# An antibody Fv against a staphylococcal YxeA family protein

The starting design is an antibody Fv that sits across loops and a neighbouring strand of its target, a YxeA family protein from Staphylococcus.

Target: MIKKETSYAIVKLNTQYYQDLSIYSKQGEKRSYKVSFNGYNPSEQYVKLKHKGTYVEHIEYISKQSFPSLK

Starting design: VH: QVQLVQSGAEVKKPGASVKVSCKASGYTFTQSTMHWVRQAPGQGLEWMGRIFANTGNTKYAPRLQDRVTMTRDTSTSTVYMELSSLRSEDTAVYYCARDGVNSFFDYWGQGTTVTVSS VL: DVVMTQSPLSLPVTLGQPASISCKSSQSLVLSNGFNLLHWFQQRPGQSPRRLIYKVSNLDSGVPDRFSGSGSGTDFTLKISRVEAEDVGVYYCMQILWPPPTFGQGTRLEIK

Numbering is sequential along each chain, not by an antibody scheme. Heavy-chain CDR-H1 and CDR-H2 gather around target Q16 and Y40, CDR-H3 runs past target Y17, N38 and Y55, and the light chain meets target Y17, Q19 and D20. All structures and outcomes here come from computation, not from experiment.

## The heavy-chain loops and their neighbours

What does heavy-chain Q31R+T33V do in CDR-H1?

Prediction: Computed binding goes up sharply, and this becomes the current lead. Arginine keeps glutamine's contacts with target Y40 and H58. Valine packs against target Q16 where threonine made a hydrogen bond, and heavy-chain D99 now bonds to that glutamine. Neither substitution can be credited alone.

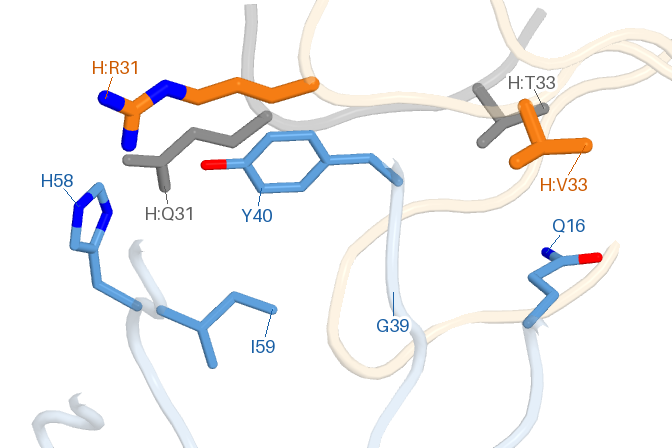
Heavy-chain Q31R+T33V near target Q16, Y40 and H58, with old side chains gray, new ones orange and target residues blue. Only one of the repeated predictions is pictured each time, with dashes for its possible hydrogen bonds; the text follows the consensus of the predictions, so the two can differ.

Does heavy-chain F105M, in CDR-H3, matter?

Prediction: It ranks about level and is not kept. Phenylalanine only grazes target Y17, and methionine makes no lasting contact, so little seems to be at stake.

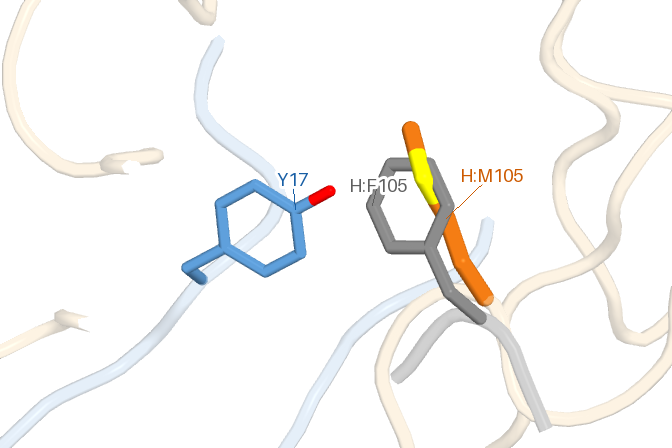
Heavy-chain F105M with target Y17.

What about heavy-chain N102L, in the same loop?

Prediction: The variant is expected to be a weaker binder. Asparagine hydrogen-bonds to target Y55 and the backbone of target V56. Leucine rests against target V56 and E57, but its side chain cannot form those bonds, which probably explains the loss.

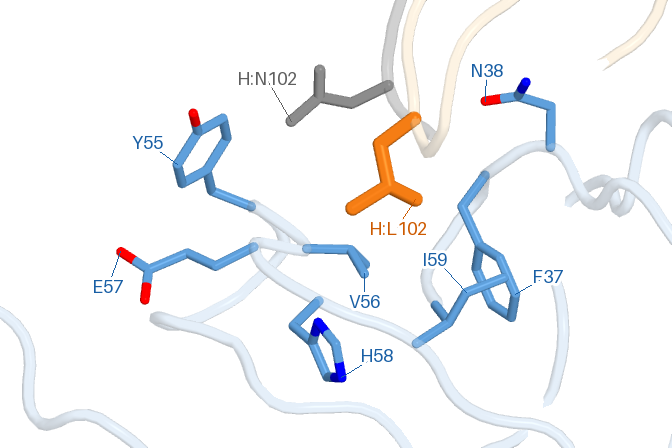
Heavy-chain N102L with target Y55, V56 and E57.

How does heavy-chain S32L fare in CDR-H1?

Prediction: It ranks lower than the current lead. Serine and leucine both merely brush target Y40, so the contacts do not explain the drop.

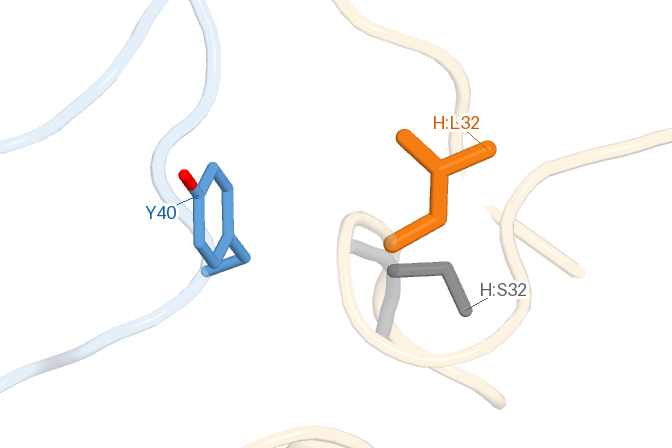
Heavy-chain S32L with target Y40.

What follows from heavy-chain F52N + light-chain L31N?

Prediction: The pair is predicted to diminish binding. In CDR-H2, a ring lying against target Q16, Y40 and P42 gives way to a hydrogen bond with Q16. In CDR-L1, packing against target Q19 and D20 fades. Either loss could be responsible.

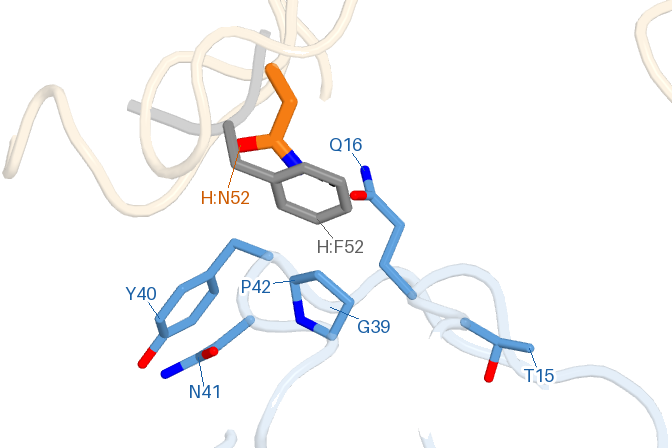
Heavy-chain F52N with target Q16, Y40 and P42.

And heavy-chain F52T, by itself?

Prediction: Computed binding goes down steeply. Of the ring's partners, threonine keeps only target Y40. Heavy-chain R50 takes up target Q16 as heavy-chain V33 and D99 release it, but this apparently cannot replace a broad aromatic face.

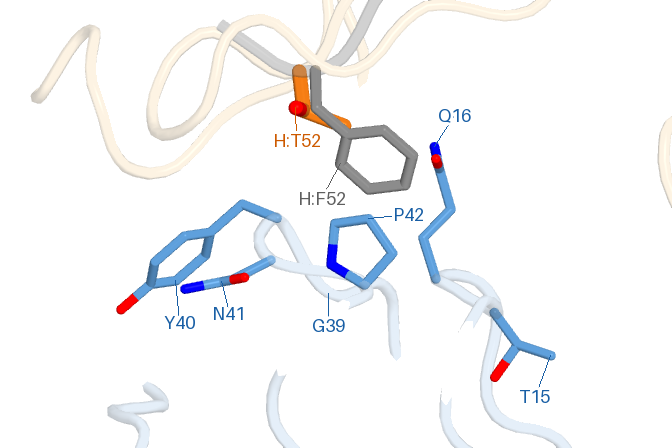
Heavy-chain F52T with target Q16, Y40 and P42.

What happens with heavy-chain G100E, in CDR-H3?

Prediction: It is predicted to stabilize the complex and joins the current lead. The backbone hydrogen bond to target N38 persists, and the new side chain adds no contact. The benefit may be indirect: heavy-chain R31 gains a hydrogen bond to target Y40, and heavy-chain V101 meets target F37. Replacing glycine may also restrain the loop.

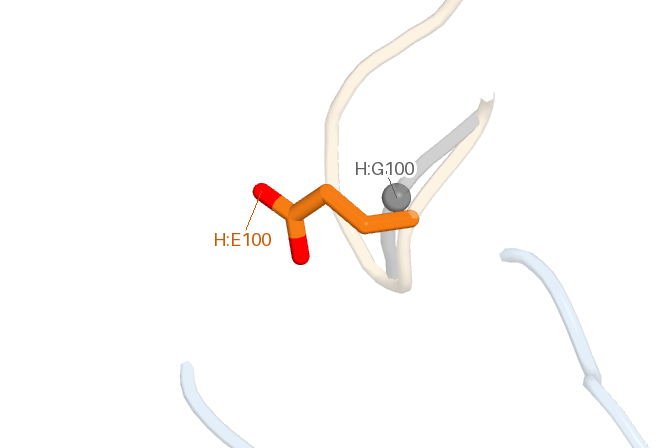
Heavy-chain G100E, with no target residue near enough to draw.

Where does heavy-chain N57S+F104Y land?

Prediction: Computed binding is about unchanged, and the current lead stands. Serine largely withdraws from target P42, while tyrosine keeps the ring's contact with target N38 and adds target Y17. The effects may cancel, or both may be small.

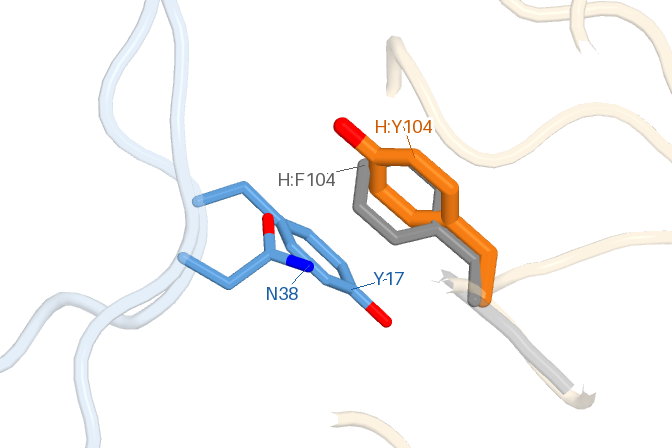
Heavy-chain F104Y with target Y17 and N38.

## The light-chain edge and the heavy-chain loops

What does light-chain I96P do to CDR-L3?

Prediction: It is predicted to boost binding and is carried forward. Isoleucine only skims target Y17 and Q19, and proline has no steady contact. Elsewhere, light-chain S32 and L37 settle against target D20 and Y17 respectively, and heavy-chain N54 bonds to target N41, although heavy-chain H35 and D99 lose hydrogen bonds to target Y17. Proline plausibly acts through loop shape.

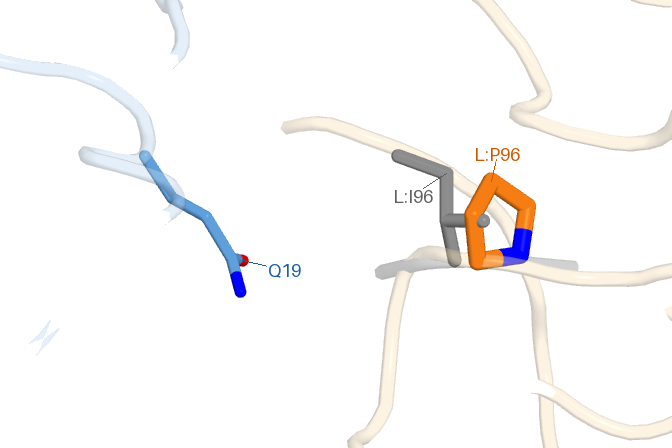
Light-chain I96P with target Q19.

How does heavy-chain N57G+S103Y compare?

Prediction: This trial ranks far lower. Glycine gives up target P42. Tyrosine packs and hydrogen-bonds with target Y55, but the backbone bond from that position to target N38 disappears, as do bonds from heavy-chain R31 to target Y40 and I59. The new contacts seem not to repay the old.

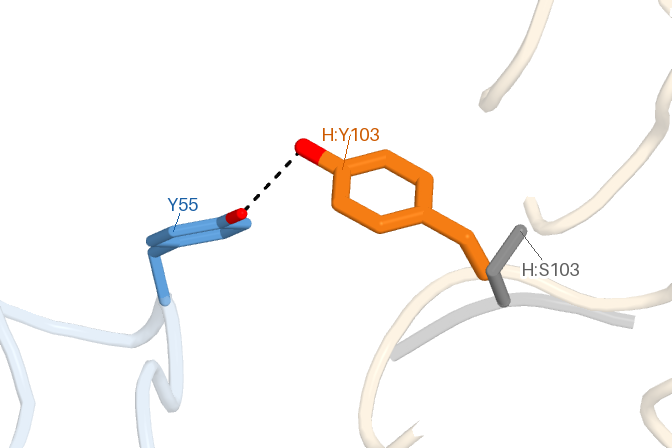
Heavy-chain S103Y with target Y55.

What of heavy-chain N54G + light-chain S32T?

Prediction: Together they are predicted to destabilize the complex greatly. Threonine preserves serine's packing and hydrogen bonds with target D20, whereas glycine loses packing against target Y40 and a bond to target N41. Suspicion falls on the glycine, though the trial does not isolate it.

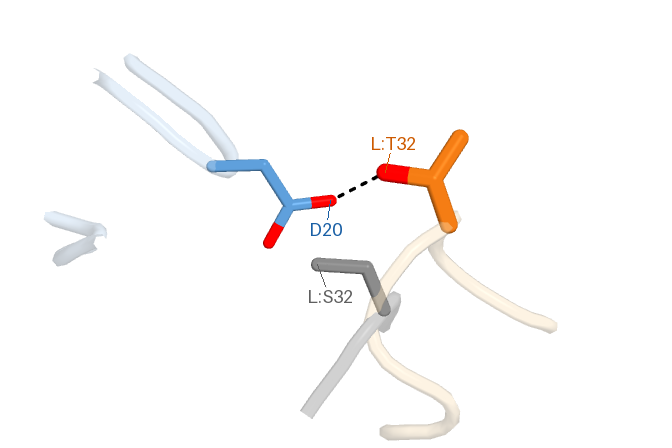
Light-chain S32T with target D20.

What comes of heavy-chain V33Y + light-chain S32R?

Prediction: This is expected to be a much weaker binder. The model cannot place it reliably, so its contacts are unknown. Valine and serine fit against target Q16 and D20 respectively, and either larger replacement might crowd its site.

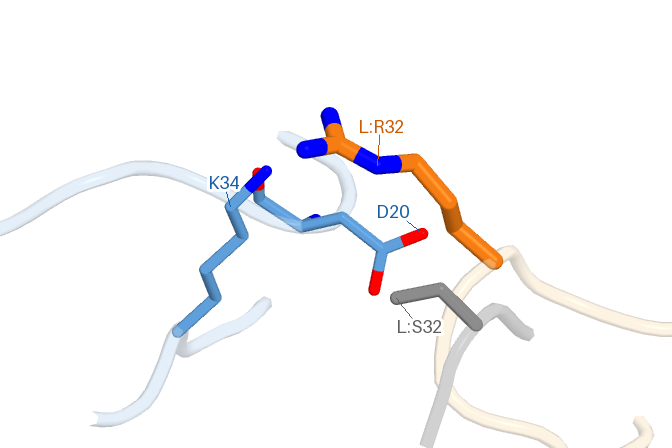
Light-chain S32R, laid onto the earlier design's pose, with target D20 and K34.

## Around target Y17 and the loop from N38 to P42

What does heavy-chain F104E do in CDR-H3?

Prediction: Computed binding goes down a long way. Glutamate stays against target N38 and hydrogen-bonds to it, but loses target Y17, while heavy-chain S103 loses its backbone bond to target N38. Partly burying a charge in place of a ring is probably costly.

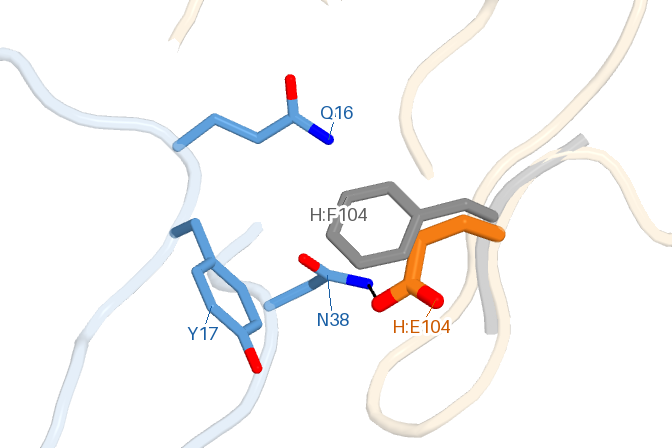
Heavy-chain F104E with target Q16, Y17 and N38.

Does heavy-chain T55S, in CDR-H2, make a difference?

Prediction: It ranks lower. Threonine packs against target N41 and P42, which serine scarcely reaches. Its extra methyl group appears to fill useful space.

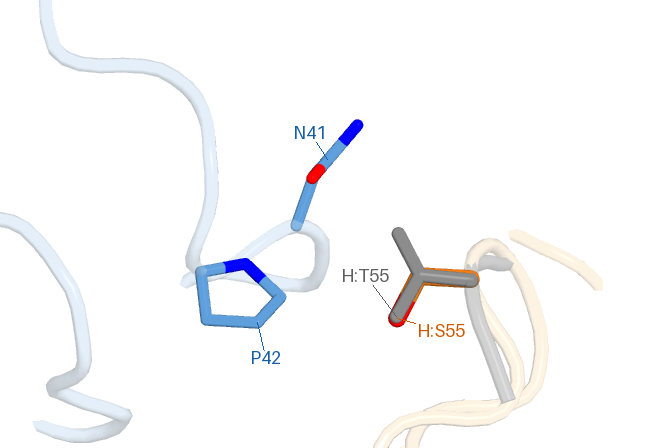
Heavy-chain T55S with target N41 and P42.

How does heavy-chain F52V fare?

Prediction: It is predicted to diminish binding severely. No trustworthy pose emerges, so new contacts cannot be read. Alongside the asparagine and threonine variants, it suggests that spanning target Q16, Y40 and P42 takes the ring's breadth, and that being hydrophobic is not enough.

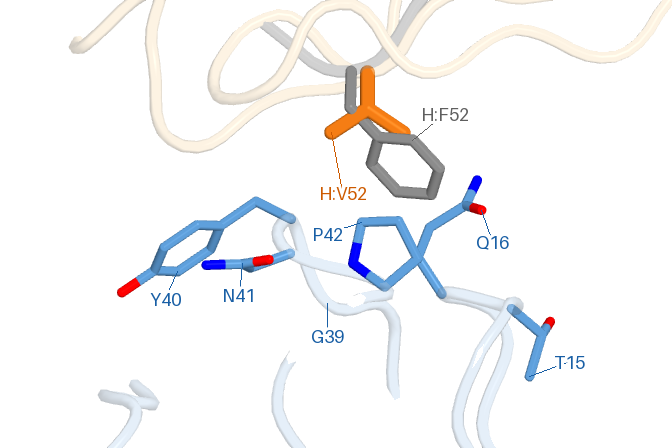
Heavy-chain F52V with target Q16, Y40 and P42.

What about heavy-chain F104L?

Prediction: A weaker binder is expected. Leucine still touches target Y17 and N38, but heavy-chain R31 and N54 lose hydrogen bonds to target Y40 and N41 respectively. A branched side chain may seat the interface less well than a flat ring.

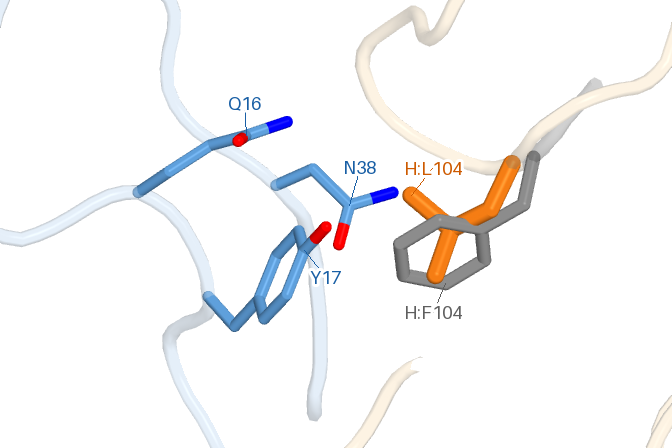
Heavy-chain F104L with target Q16, Y17 and N38.

Where does heavy-chain N54F, in CDR-H2, rank?

Prediction: It roughly ties with the current lead, which stays. Phenylalanine keeps the contact with target Y40 and replaces the hydrogen bond to target N41 with packing, apparently an even exchange.

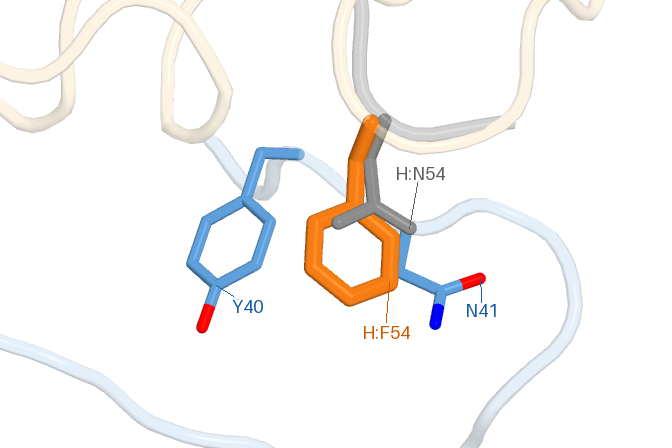
Heavy-chain N54F with target Y40 and N41.

What is the effect of heavy-chain T30M+F104N?

Prediction: The pair is predicted to destabilize the complex. Methionine, like threonine, hardly meets target Y40, while asparagine gives up most of the ring's contact with target Y17 and N38. The missing ring is the likelier cause, though the substitutions are not separated.

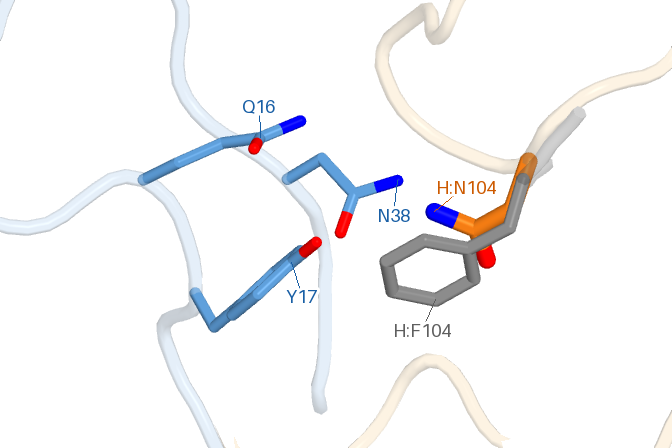
Heavy-chain F104N with target Q16, Y17 and N38.

## The whole interface

The best design of the series carries heavy-chain Q31R+T33V+G100E and light-chain I96P. It ranks far higher than the start, and its interface is modelled with confidence.

Final design: VH: QVQLVQSGAEVKKPGASVKVSCKASGYTFTRSVMHWVRQAPGQGLEWMGRIFANTGNTKYAPRLQDRVTMTRDTSTSTVYMELSSLRSEDTAVYYCARDEVNSFFDYWGQGTTVTVSS VL: DVVMTQSPLSLPVTLGQPASISCKSSQSLVLSNGFNLLHWFQQRPGQSPRRLIYKVSNLDSGVPDRFSGSGSGTDFTLKISRVEAEDVGVYYCMQPLWPPPTFGQGTRLEIK

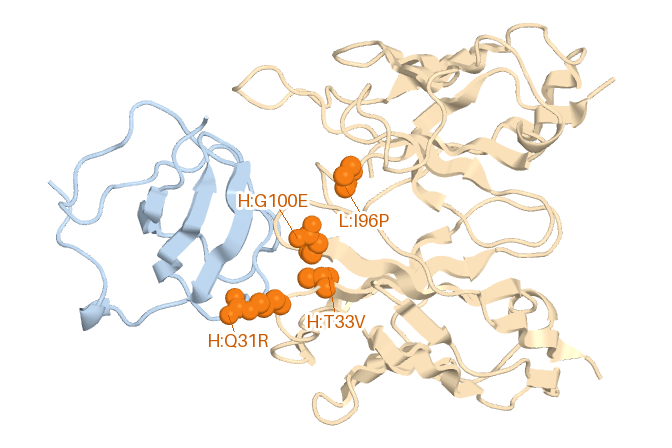
The final complex, with the target pale blue, the binder pale orange and side chains that differ from the start as orange spheres.

What, then, does this target want? The predictions favor aromatic rings at heavy-chain 52, across target Q16, Y40 and P42, and at heavy-chain 104, against target Y17 and N38. They favor a CDR-H3 backbone that hydrogen-bonds to target N38, with polar heavy-chain N102 bonding to target Y55 and V56, and threonine at heavy-chain 55 against target N41 and P42.

Heavy-chain R31 and V33 are favored as a pair, the long polar side chain reaching target Y40, H58 and I59 and the compact nonpolar one meeting target Q16. Heavy-chain E100 and light-chain P96 seem to help indirectly, and light-chain S32 offers a small hydrogen-bonding partner for target D20. Heavy-chain 54 accepts asparagine or phenylalanine, and heavy-chain 105 tolerates methionine.

The predictions argue against trading either key ring for a smaller or charged side chain, against leucine at heavy-chain 32 or 102, and against serine at heavy-chain 55. With less certainty, because the evidence comes from paired substitutions, they also disfavor glycine at heavy-chain 54 or 57 and bulk at heavy-chain 33, heavy-chain 103 or light-chain 32.